Biochemist: A phenylalanine sits amid charged side chains on a helix of our target, an archaeal PIN domain protein. The binder is a nanobody, numbered sequentially along its chain.

The target sequence: MPSGNTKFLLDTYAWIEYFRGSSKGEIVNDLIDSEIIYTSIISIAELSDKYYRENLSEEWQDRYRFIVSESYIIQLSMEIAQRSGTRKWKLREENEDIGLADAMIIETAIQKKLTLVSGDPHFENLDNLLFLK

The starting nanobody: QVQLVESGGGLVQVGGSLRLSCVVSGSVSRLKFVGWYRQAPGKRREMVADIIGRNNINYAGSVKGRFTISRDNAKKTSYLQMNNVKPEDTGVYYCRLLQPGDYWGQGTQVTVSS

Predicted complex (target, then binder):
């Protein structure tokens, strides 16, 4: 029963599924109800970009306030930032499509010892991952 | 599968009071984010009040001190108590639930008359 010591980092994918109300979003909802939840500042940037492009800017303001209310926001520290490029290159050895934002989020999870929560197939082989399927 | 039904709207005189209700049905464990919005004719929909998480309550400046939002998780219901209403409070009032998914009710008309 190690769940009491487990802390989770929801990535951008996980939040998208939450706001879509998908079955994967329901798994995220259960985590929010019972666990300690973190969100990278990078996911905030990615979500704002996505929802602006989709003409959901007003909805994004409320979703943003919800994320901040229900999770601890992790800033991009110097230590995470200076390692994220190396992380990206290492991850790209297996998947050429991994971007710098993904690498920053993954590096955040590693440095903060958080279980990453994502359904992105590019992340399926990561250690310490709760994969949304 | 989640539905929001507003009620309690109607005609109210300037300075009067009205209580709106939003009943949530469907598979919902508790109300994590519930908000009230309004839209007057010819205007954009605007936030009136919301409750986020455990106790984060916010009001638009135009209603602060006059309106009170509350939530009853056992009844899956949110209330908007409108006191000292003004003509500019006239509009369609919508509730919104941000759970897994993002849901809006159909709205209830509030008309403030002198």
């Amino acid at each position: 029963m190690p769940s009491g010591n487990t802390k989770f980092l929801l990535d951008t994918y996980a939040w998208i599924e939450y706001f879509r109300g998908s079955s994967k979003g329901e798994i995220v909802n259960d985590l929010i109800d019972s666990e300690i939840i973190y969100t990278s500042i990078i996911s905030i940037a990615e979500l704002s970009d996505k929802y602006y492009r989709e003409n959901l800017s007003e909805e994004w303001q409320d979703r943003y306030r919800f994320i901040v209310s229900e999770s601890y926001i992790i800033q991009l520290s110097m230590e995470i930032a200076q390692r994220s490029g190396t992380r990206k290159w290492k991850l790209r050895e297996e998947n050429e499509d991994i971007g710098l934002a993904d690498a920053m989020i993954i590096e955040t999870a590693i440095q903060k010892k958080l279980t990453l929560v994502s359904g992105d197939p590019h992340f399926e082989n990561l250690d310490n991952l709760l994969f949304l399927k | 599968q989640v539905q929001l039904v507003e009620s309690g709207g109607g005609l109210v005189q300037v300075g009067g009071s009205l209580r709106l209700s939003c009943v949530v049905s469907g598979s919902v464990s508790r109300l994590k984010f519930v908000g009230w919005y309004r839209q007057a004719p010819g205007k954009r929909r605007e936030m009136v009040a919301d409750i986020i998480g455990r106790n984060n309550i916010n009001y638009a400046g135009s209603v602060k001190g006059r309106f009170t939002i509350s939530r009853d998780n056992a009844k899956k219901t949110s209330y908007l108590q409108m006191n000292n209403v003004k003509p500019e409070d006239t509009g369609v009032y919508y509730c919104r639930l941000l759970q897994p998914g993002d849901y809006w009710g159909q709205g209830t008309q509030v008309t403030v008359s002198s």

Structural biologist: That phenylalanine is target F66, with D62, R63 and R65 nearby. Every structure here is computed, and every verdict on binding comes from a prediction about the interface, not a measurement.

Biochemist: The first trial is I52->E, in CDR2. Is it a predicted upgrade or downgrade?

Structural biologist: A large downgrade. Binder I52 rests against target R65 and S69, whereas the glutamate variant cannot be placed reliably. A charge may suit this spot poorly despite the nearby arginine, but that is an inference.

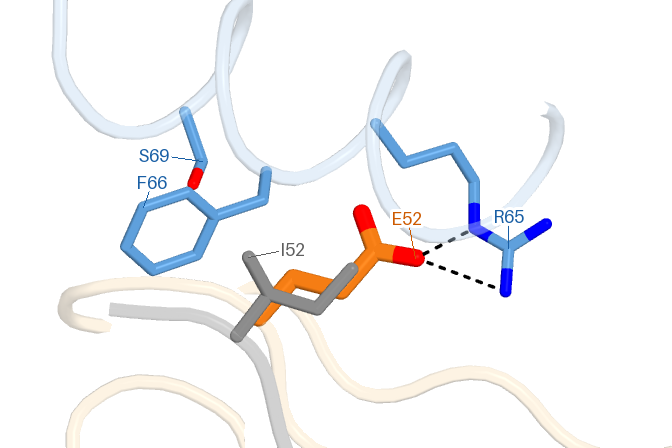
I52->E near target R65, F66 and S69, with the old side chain gray, the new one orange and target residues blue. Throughout, dashed lines are the polar contacts of just the one model drawn; the text goes by what most predictions agree on, which may be fewer bonds.

Biochemist: Is L98->I, in CDR3, expected to make the binder engage more strongly?

Structural biologist: Yes, more strongly. Leucine lies against target R63 and F66; isoleucine keeps those and also reaches F19 and D62. Branching closer to the backbone probably fits this partly aromatic patch better. This variant becomes the parent sequence.

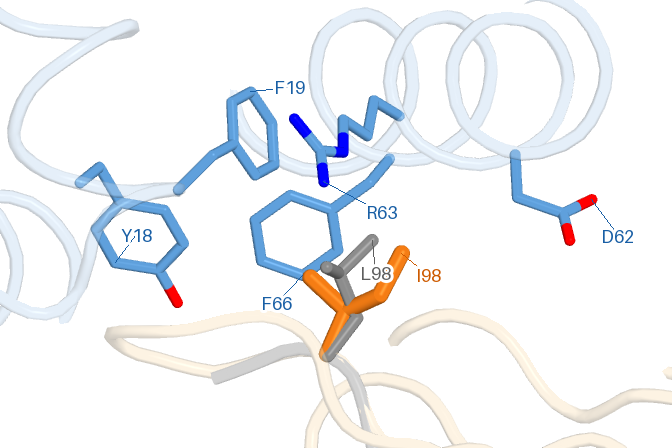
L98->I with target Y18, F19, D62, R63 and F66.

Biochemist: Should F33->I in CDR1, together with D50->Q in CDR2, count as a predicted downgrade?

Structural biologist: Yes, a severe one. In the parent sequence, F33 covers target D62 and F66, and D50 forms a salt bridge with target R65. Removing both ring and charge leaves no trustworthy model of the complex, and I cannot divide the blame.

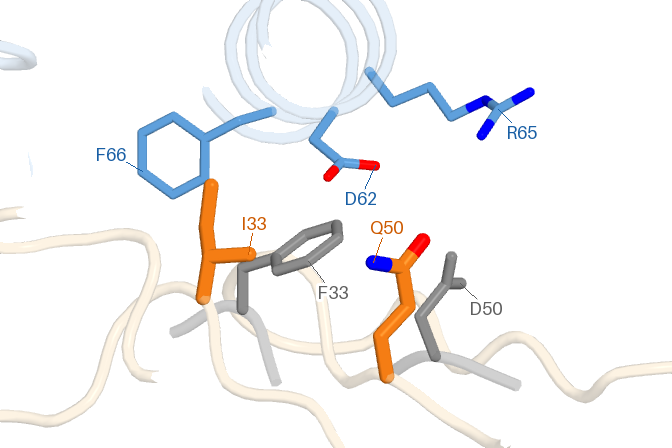
F33->I and D50->Q with target D62, R65 and F66.

Biochemist: Does F33->V alone improve or worsen modelled binding?

Structural biologist: It worsens it greatly. Valine still touches target F66 but no longer reaches D62. The broad phenyl ring probably covers a stretch of helix that a small branched side chain cannot.

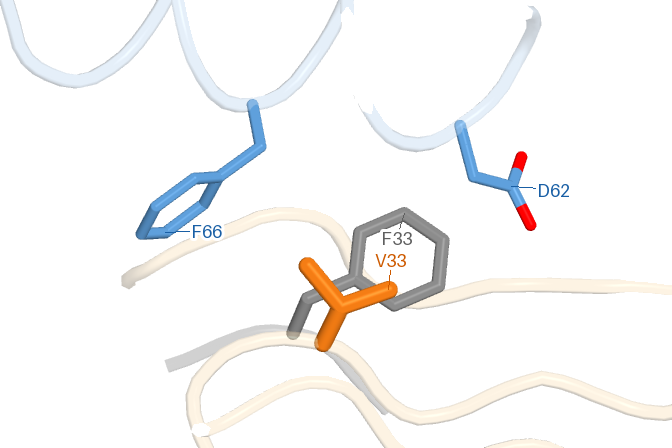
F33->V with target D62 and F66.

Biochemist: Is R96->T, in CDR3, an upgrade or a downgrade in the predictions?

Structural biologist: A downgrade. The arginine leans on target E59 and pairs with D62, although it sits near the like-charged R63. Threonine makes no lasting contact, so losing those interactions seems to outweigh any relief from repulsion.

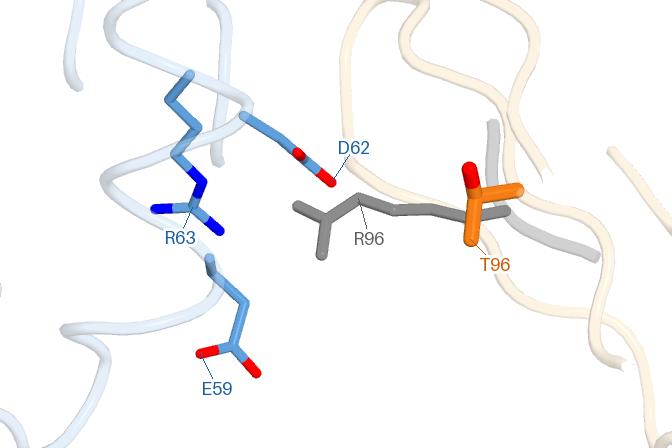
R96->T with target E59, D62 and R63.

Biochemist: Would P100->I, also in CDR3, give a stronger predicted grip?

Structural biologist: No, a weaker one. Proline sits against target Y18, E26 and N29; isoleucine trades Y18 for G21. New hydrogen bonds appear elsewhere, to target Y18, F19 and E59, without compensating. Proline's rigid ring may help shape the loop.

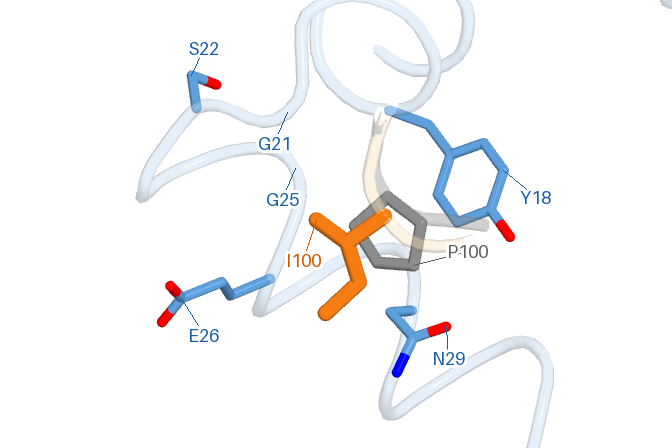
P100->I with target Y18, G21, E26 and N29.

Biochemist: Is D50->E computed to be a step down from the parent sequence?

Structural biologist: Yes, a long way down. Glutamate keeps the salt bridge to target R65 and escapes aspartate's closeness to the acidic target D62, but the nanobody shifts. Binder Y37 loses its hydrogen bond to D62, I98 leaves target F19, and binder D102 ends up near D62. The extra length apparently disturbs the wider fit.

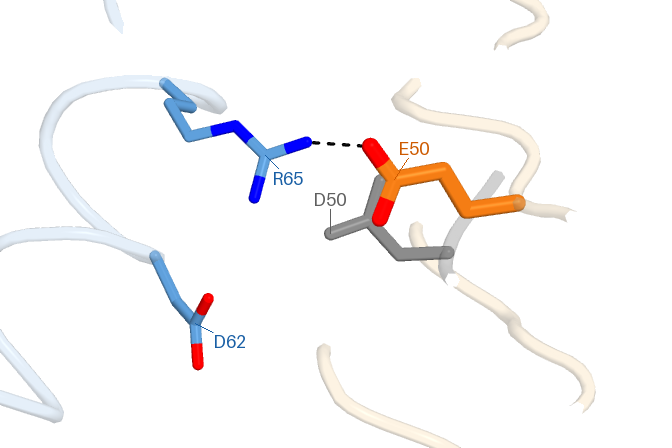
D50->E with target D62 and R65.

Biochemist: Does R96->L help or hurt predicted binding?

Structural biologist: It hurts badly. Leucine touches target D62 but gives up arginine's salt bridge to it and the contact with E59. Lost charge pairing may contribute, though the contacts don't explain why leucine fares worse than threonine.

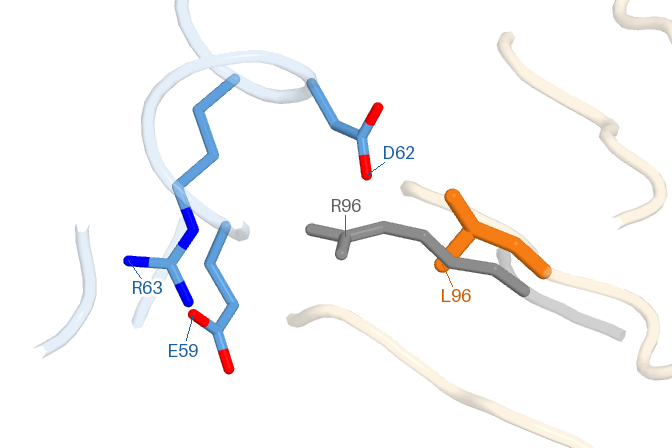
R96->L with target E59, D62 and R63.

Biochemist: Are I52->V and the CDR3 substitution D102->T jointly a modelled upgrade or downgrade?

Structural biologist: A downgrade. In this parent sequence, I52 meets target R65, F66 and S69, while valine retains only R65. At 102, a salt bridge with target R63 becomes a hydrogen bond. Either loss could matter, even though framework R44 gains a salt bridge to target E58.

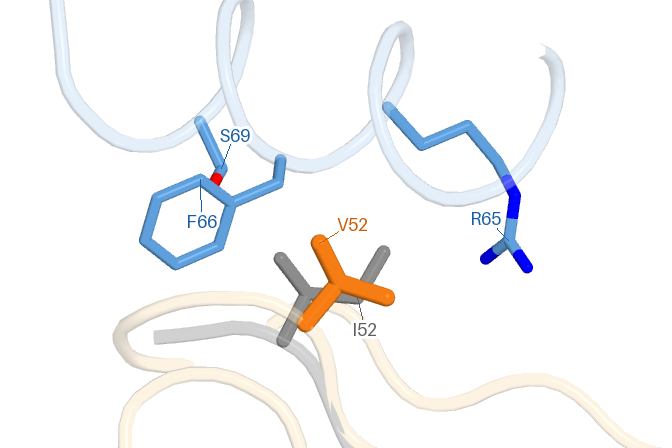
I52->V with target R65, F66 and S69.

Biochemist: Is Q99->F, in CDR3, expected to tighten binding?

Structural biologist: No, binding looks far weaker. Glutamine only grazes target Y18, while phenylalanine settles against F19, R63 and F66, so the added contacts don't explain the result. Binder I98 already uses that patch, and the ring may compete with it.

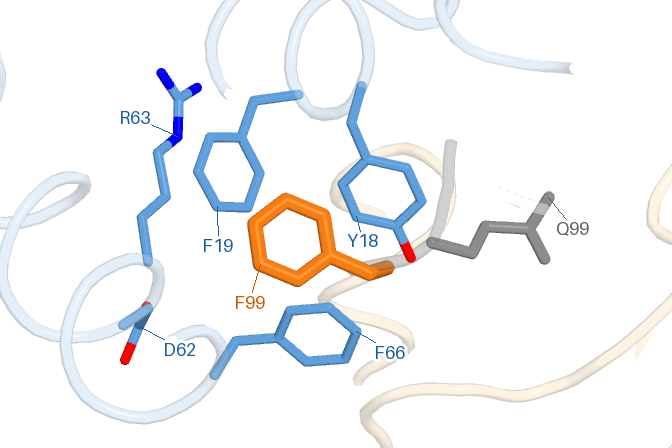
Q99->F with target Y18, F19, D62, R63 and F66.

Biochemist: Do S29->A in CDR1 and G101->N in CDR3 amount to a predicted downgrade?

Structural biologist: Yes, a large one. Serine just brushes target D33, and glycine bonds backbone to backbone with target Y18. Neither replacement holds a contact, the nanobody shifts, and binder Y37 loses its bond to target D62. Glycine may permit a backbone shape that asparagine disfavors, but the pair leaves that unproven.

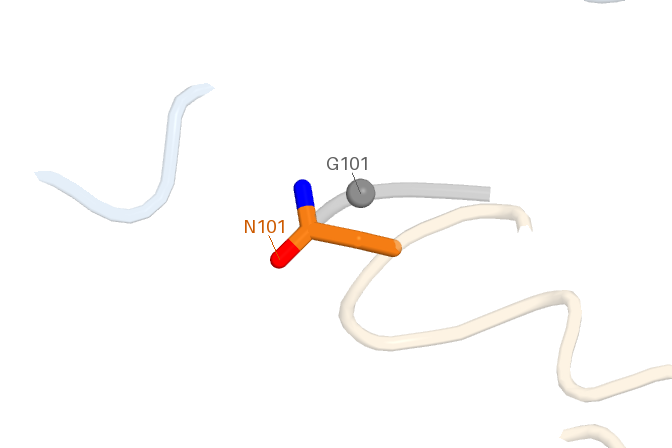
G101->N, with the old binder laid onto the new pose and no target residue close enough to draw.

Biochemist: Does combining I52->Y with R96->Y improve or worsen computed binding?

Structural biologist: It improves it. Y52 keeps isoleucine's contacts with target R65 and S69, though not F66. Y96 lies against target D62, giving up the salt bridge and E59 but ending the repulsion with R63. Binder K32 gains packing against target I32 and E70, and binder F33 against R65.

Tyrosine rings can lie along charged side chains while their hydroxyls stay hydrated, which may suit this surface. Neither substitution can take the credit alone, and both enter the parent sequence.

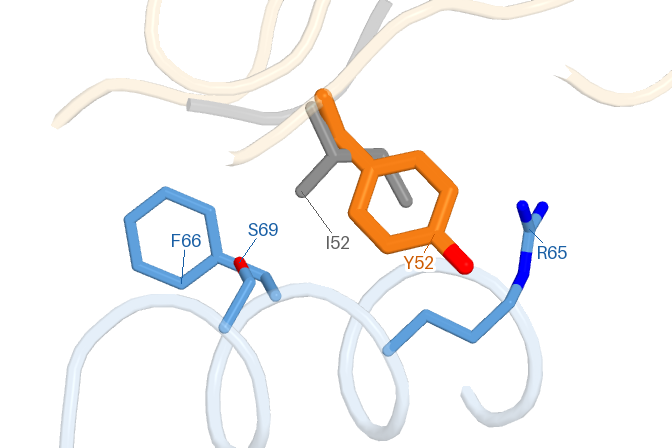
I52->Y with target R65, F66 and S69.

Biochemist: Is R30->N in CDR1, plus Y52->W, an expected upgrade or downgrade?

Structural biologist: A steep downgrade. Arginine's salt bridge to target E70 disappears with nothing in its place, and tryptophan keeps target R65 but loses S69. Binder S29 also loses a hydrogen bond to target D33, and K32 its packing on target I32 and E70. CDR1 seems to loosen, through either substitution or both.

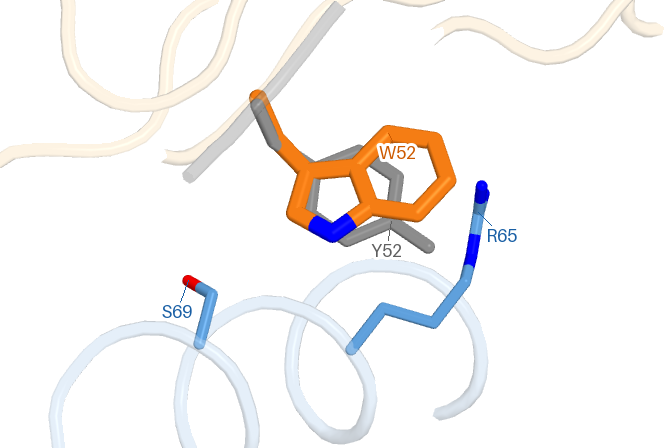
Y52->W with target R65 and S69.

Biochemist: Will S29->T make the modelled binder engage more strongly?

Structural biologist: No, about as strongly. Both side chains offer a hydroxyl that hydrogen bonds to target D33, and the added methyl seems immaterial. The parent sequence keeps serine.

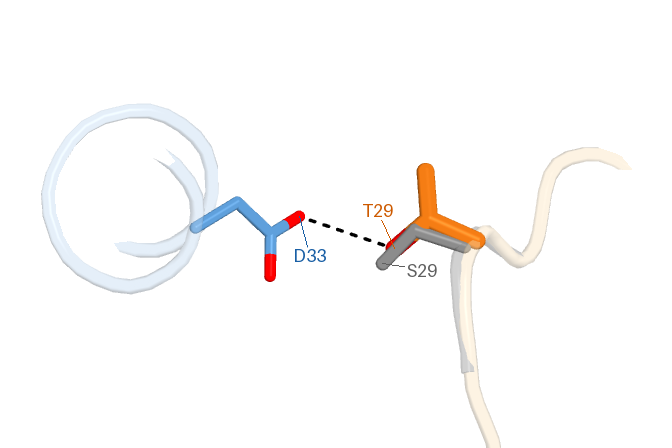
S29->T with target D33.

Biochemist: Should F33->H with Y52->F be considered a predicted downgrade?

Structural biologist: Yes, a major one. Histidine keeps target D62 and F66, and phenylalanine keeps S69, but both positions lose R65. Binder K32 again slips off target I32 and E70. The smaller, more polar ring at 33 or the missing hydroxyl at 52 could be responsible.

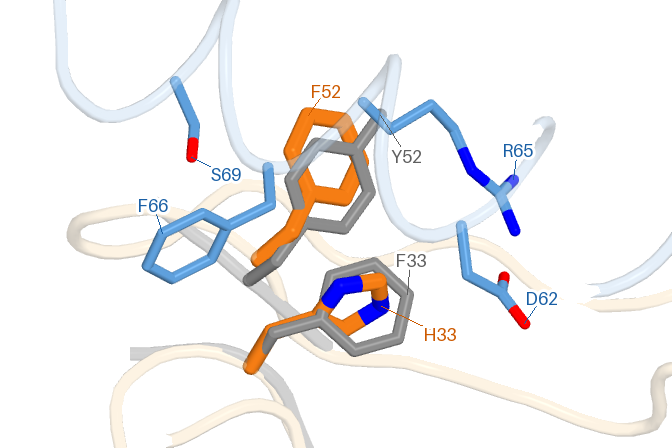
F33->H and Y52->F with target D62, R65, F66 and S69.

Biochemist: Does Y52->H improve or worsen predicted binding?

Structural biologist: It worsens it. Tyrosine rests firmly on target R65 and S69, whereas histidine only skims them, and binder I98 loses target R63. The smaller ring probably lacks the reach.

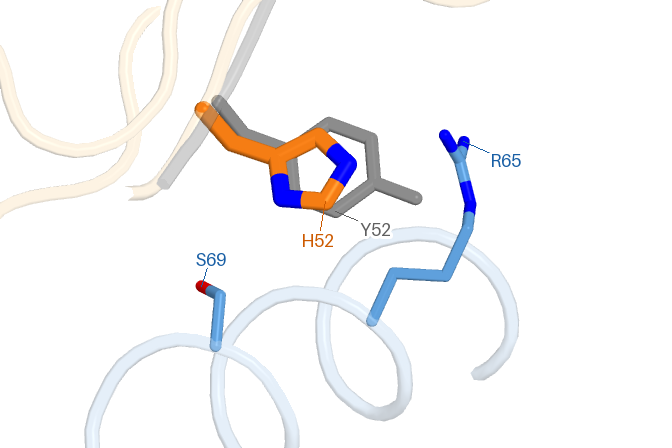
Y52->H with target R65 and S69.

Biochemist: Which design comes out best overall?

Structural biologist: The one carrying L98->I, I52->Y and R96->Y. Its interface is modelled with confidence, and it is predicted to bind far better than the starting nanobody.

Its sequence: QVQLVESGGGLVQVGGSLRLSCVVSGSVSRLKFVGWYRQAPGKRREMVADIYGRNNINYAGSVKGRFTISRDNAKKTSYLQMNNVKPEDTGVYYCYLIQPGDYWGQGTQVTVSS

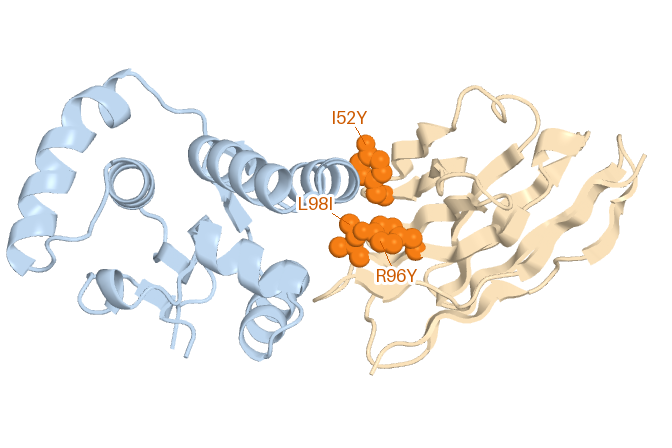
The final complex, with the target pale blue, the binder pale orange and side chains that differ from the start as orange spheres.

Biochemist: What does this target want from a binder?

Structural biologist: The predictions favor closely fitted coverage of the helix around target F66. That means phenylalanine at binder 33, isoleucine at 98 reaching across to target F19, and tyrosines at 52 and 96, supported as a pair. They also favor the short aspartate at 50 facing target R65, and proline at 100 beside Y18.

Around that core, the favored design has binder Y37 bonding to target D62, G101 to the backbone of Y18, and a small hydroxyl side chain at 29 to D33. Binder R30, K32, R44 and D102 pair with target E70, D33, E58 and R63 respectively, though none is tested alone.

The predictions disfavor a small side chain at binder 33, glutamate at 50 or 52, histidine at 52, threonine or leucine at 96, phenylalanine at 99 and isoleucine at 100. An added contact appears useful only when the rest of the interface still fits.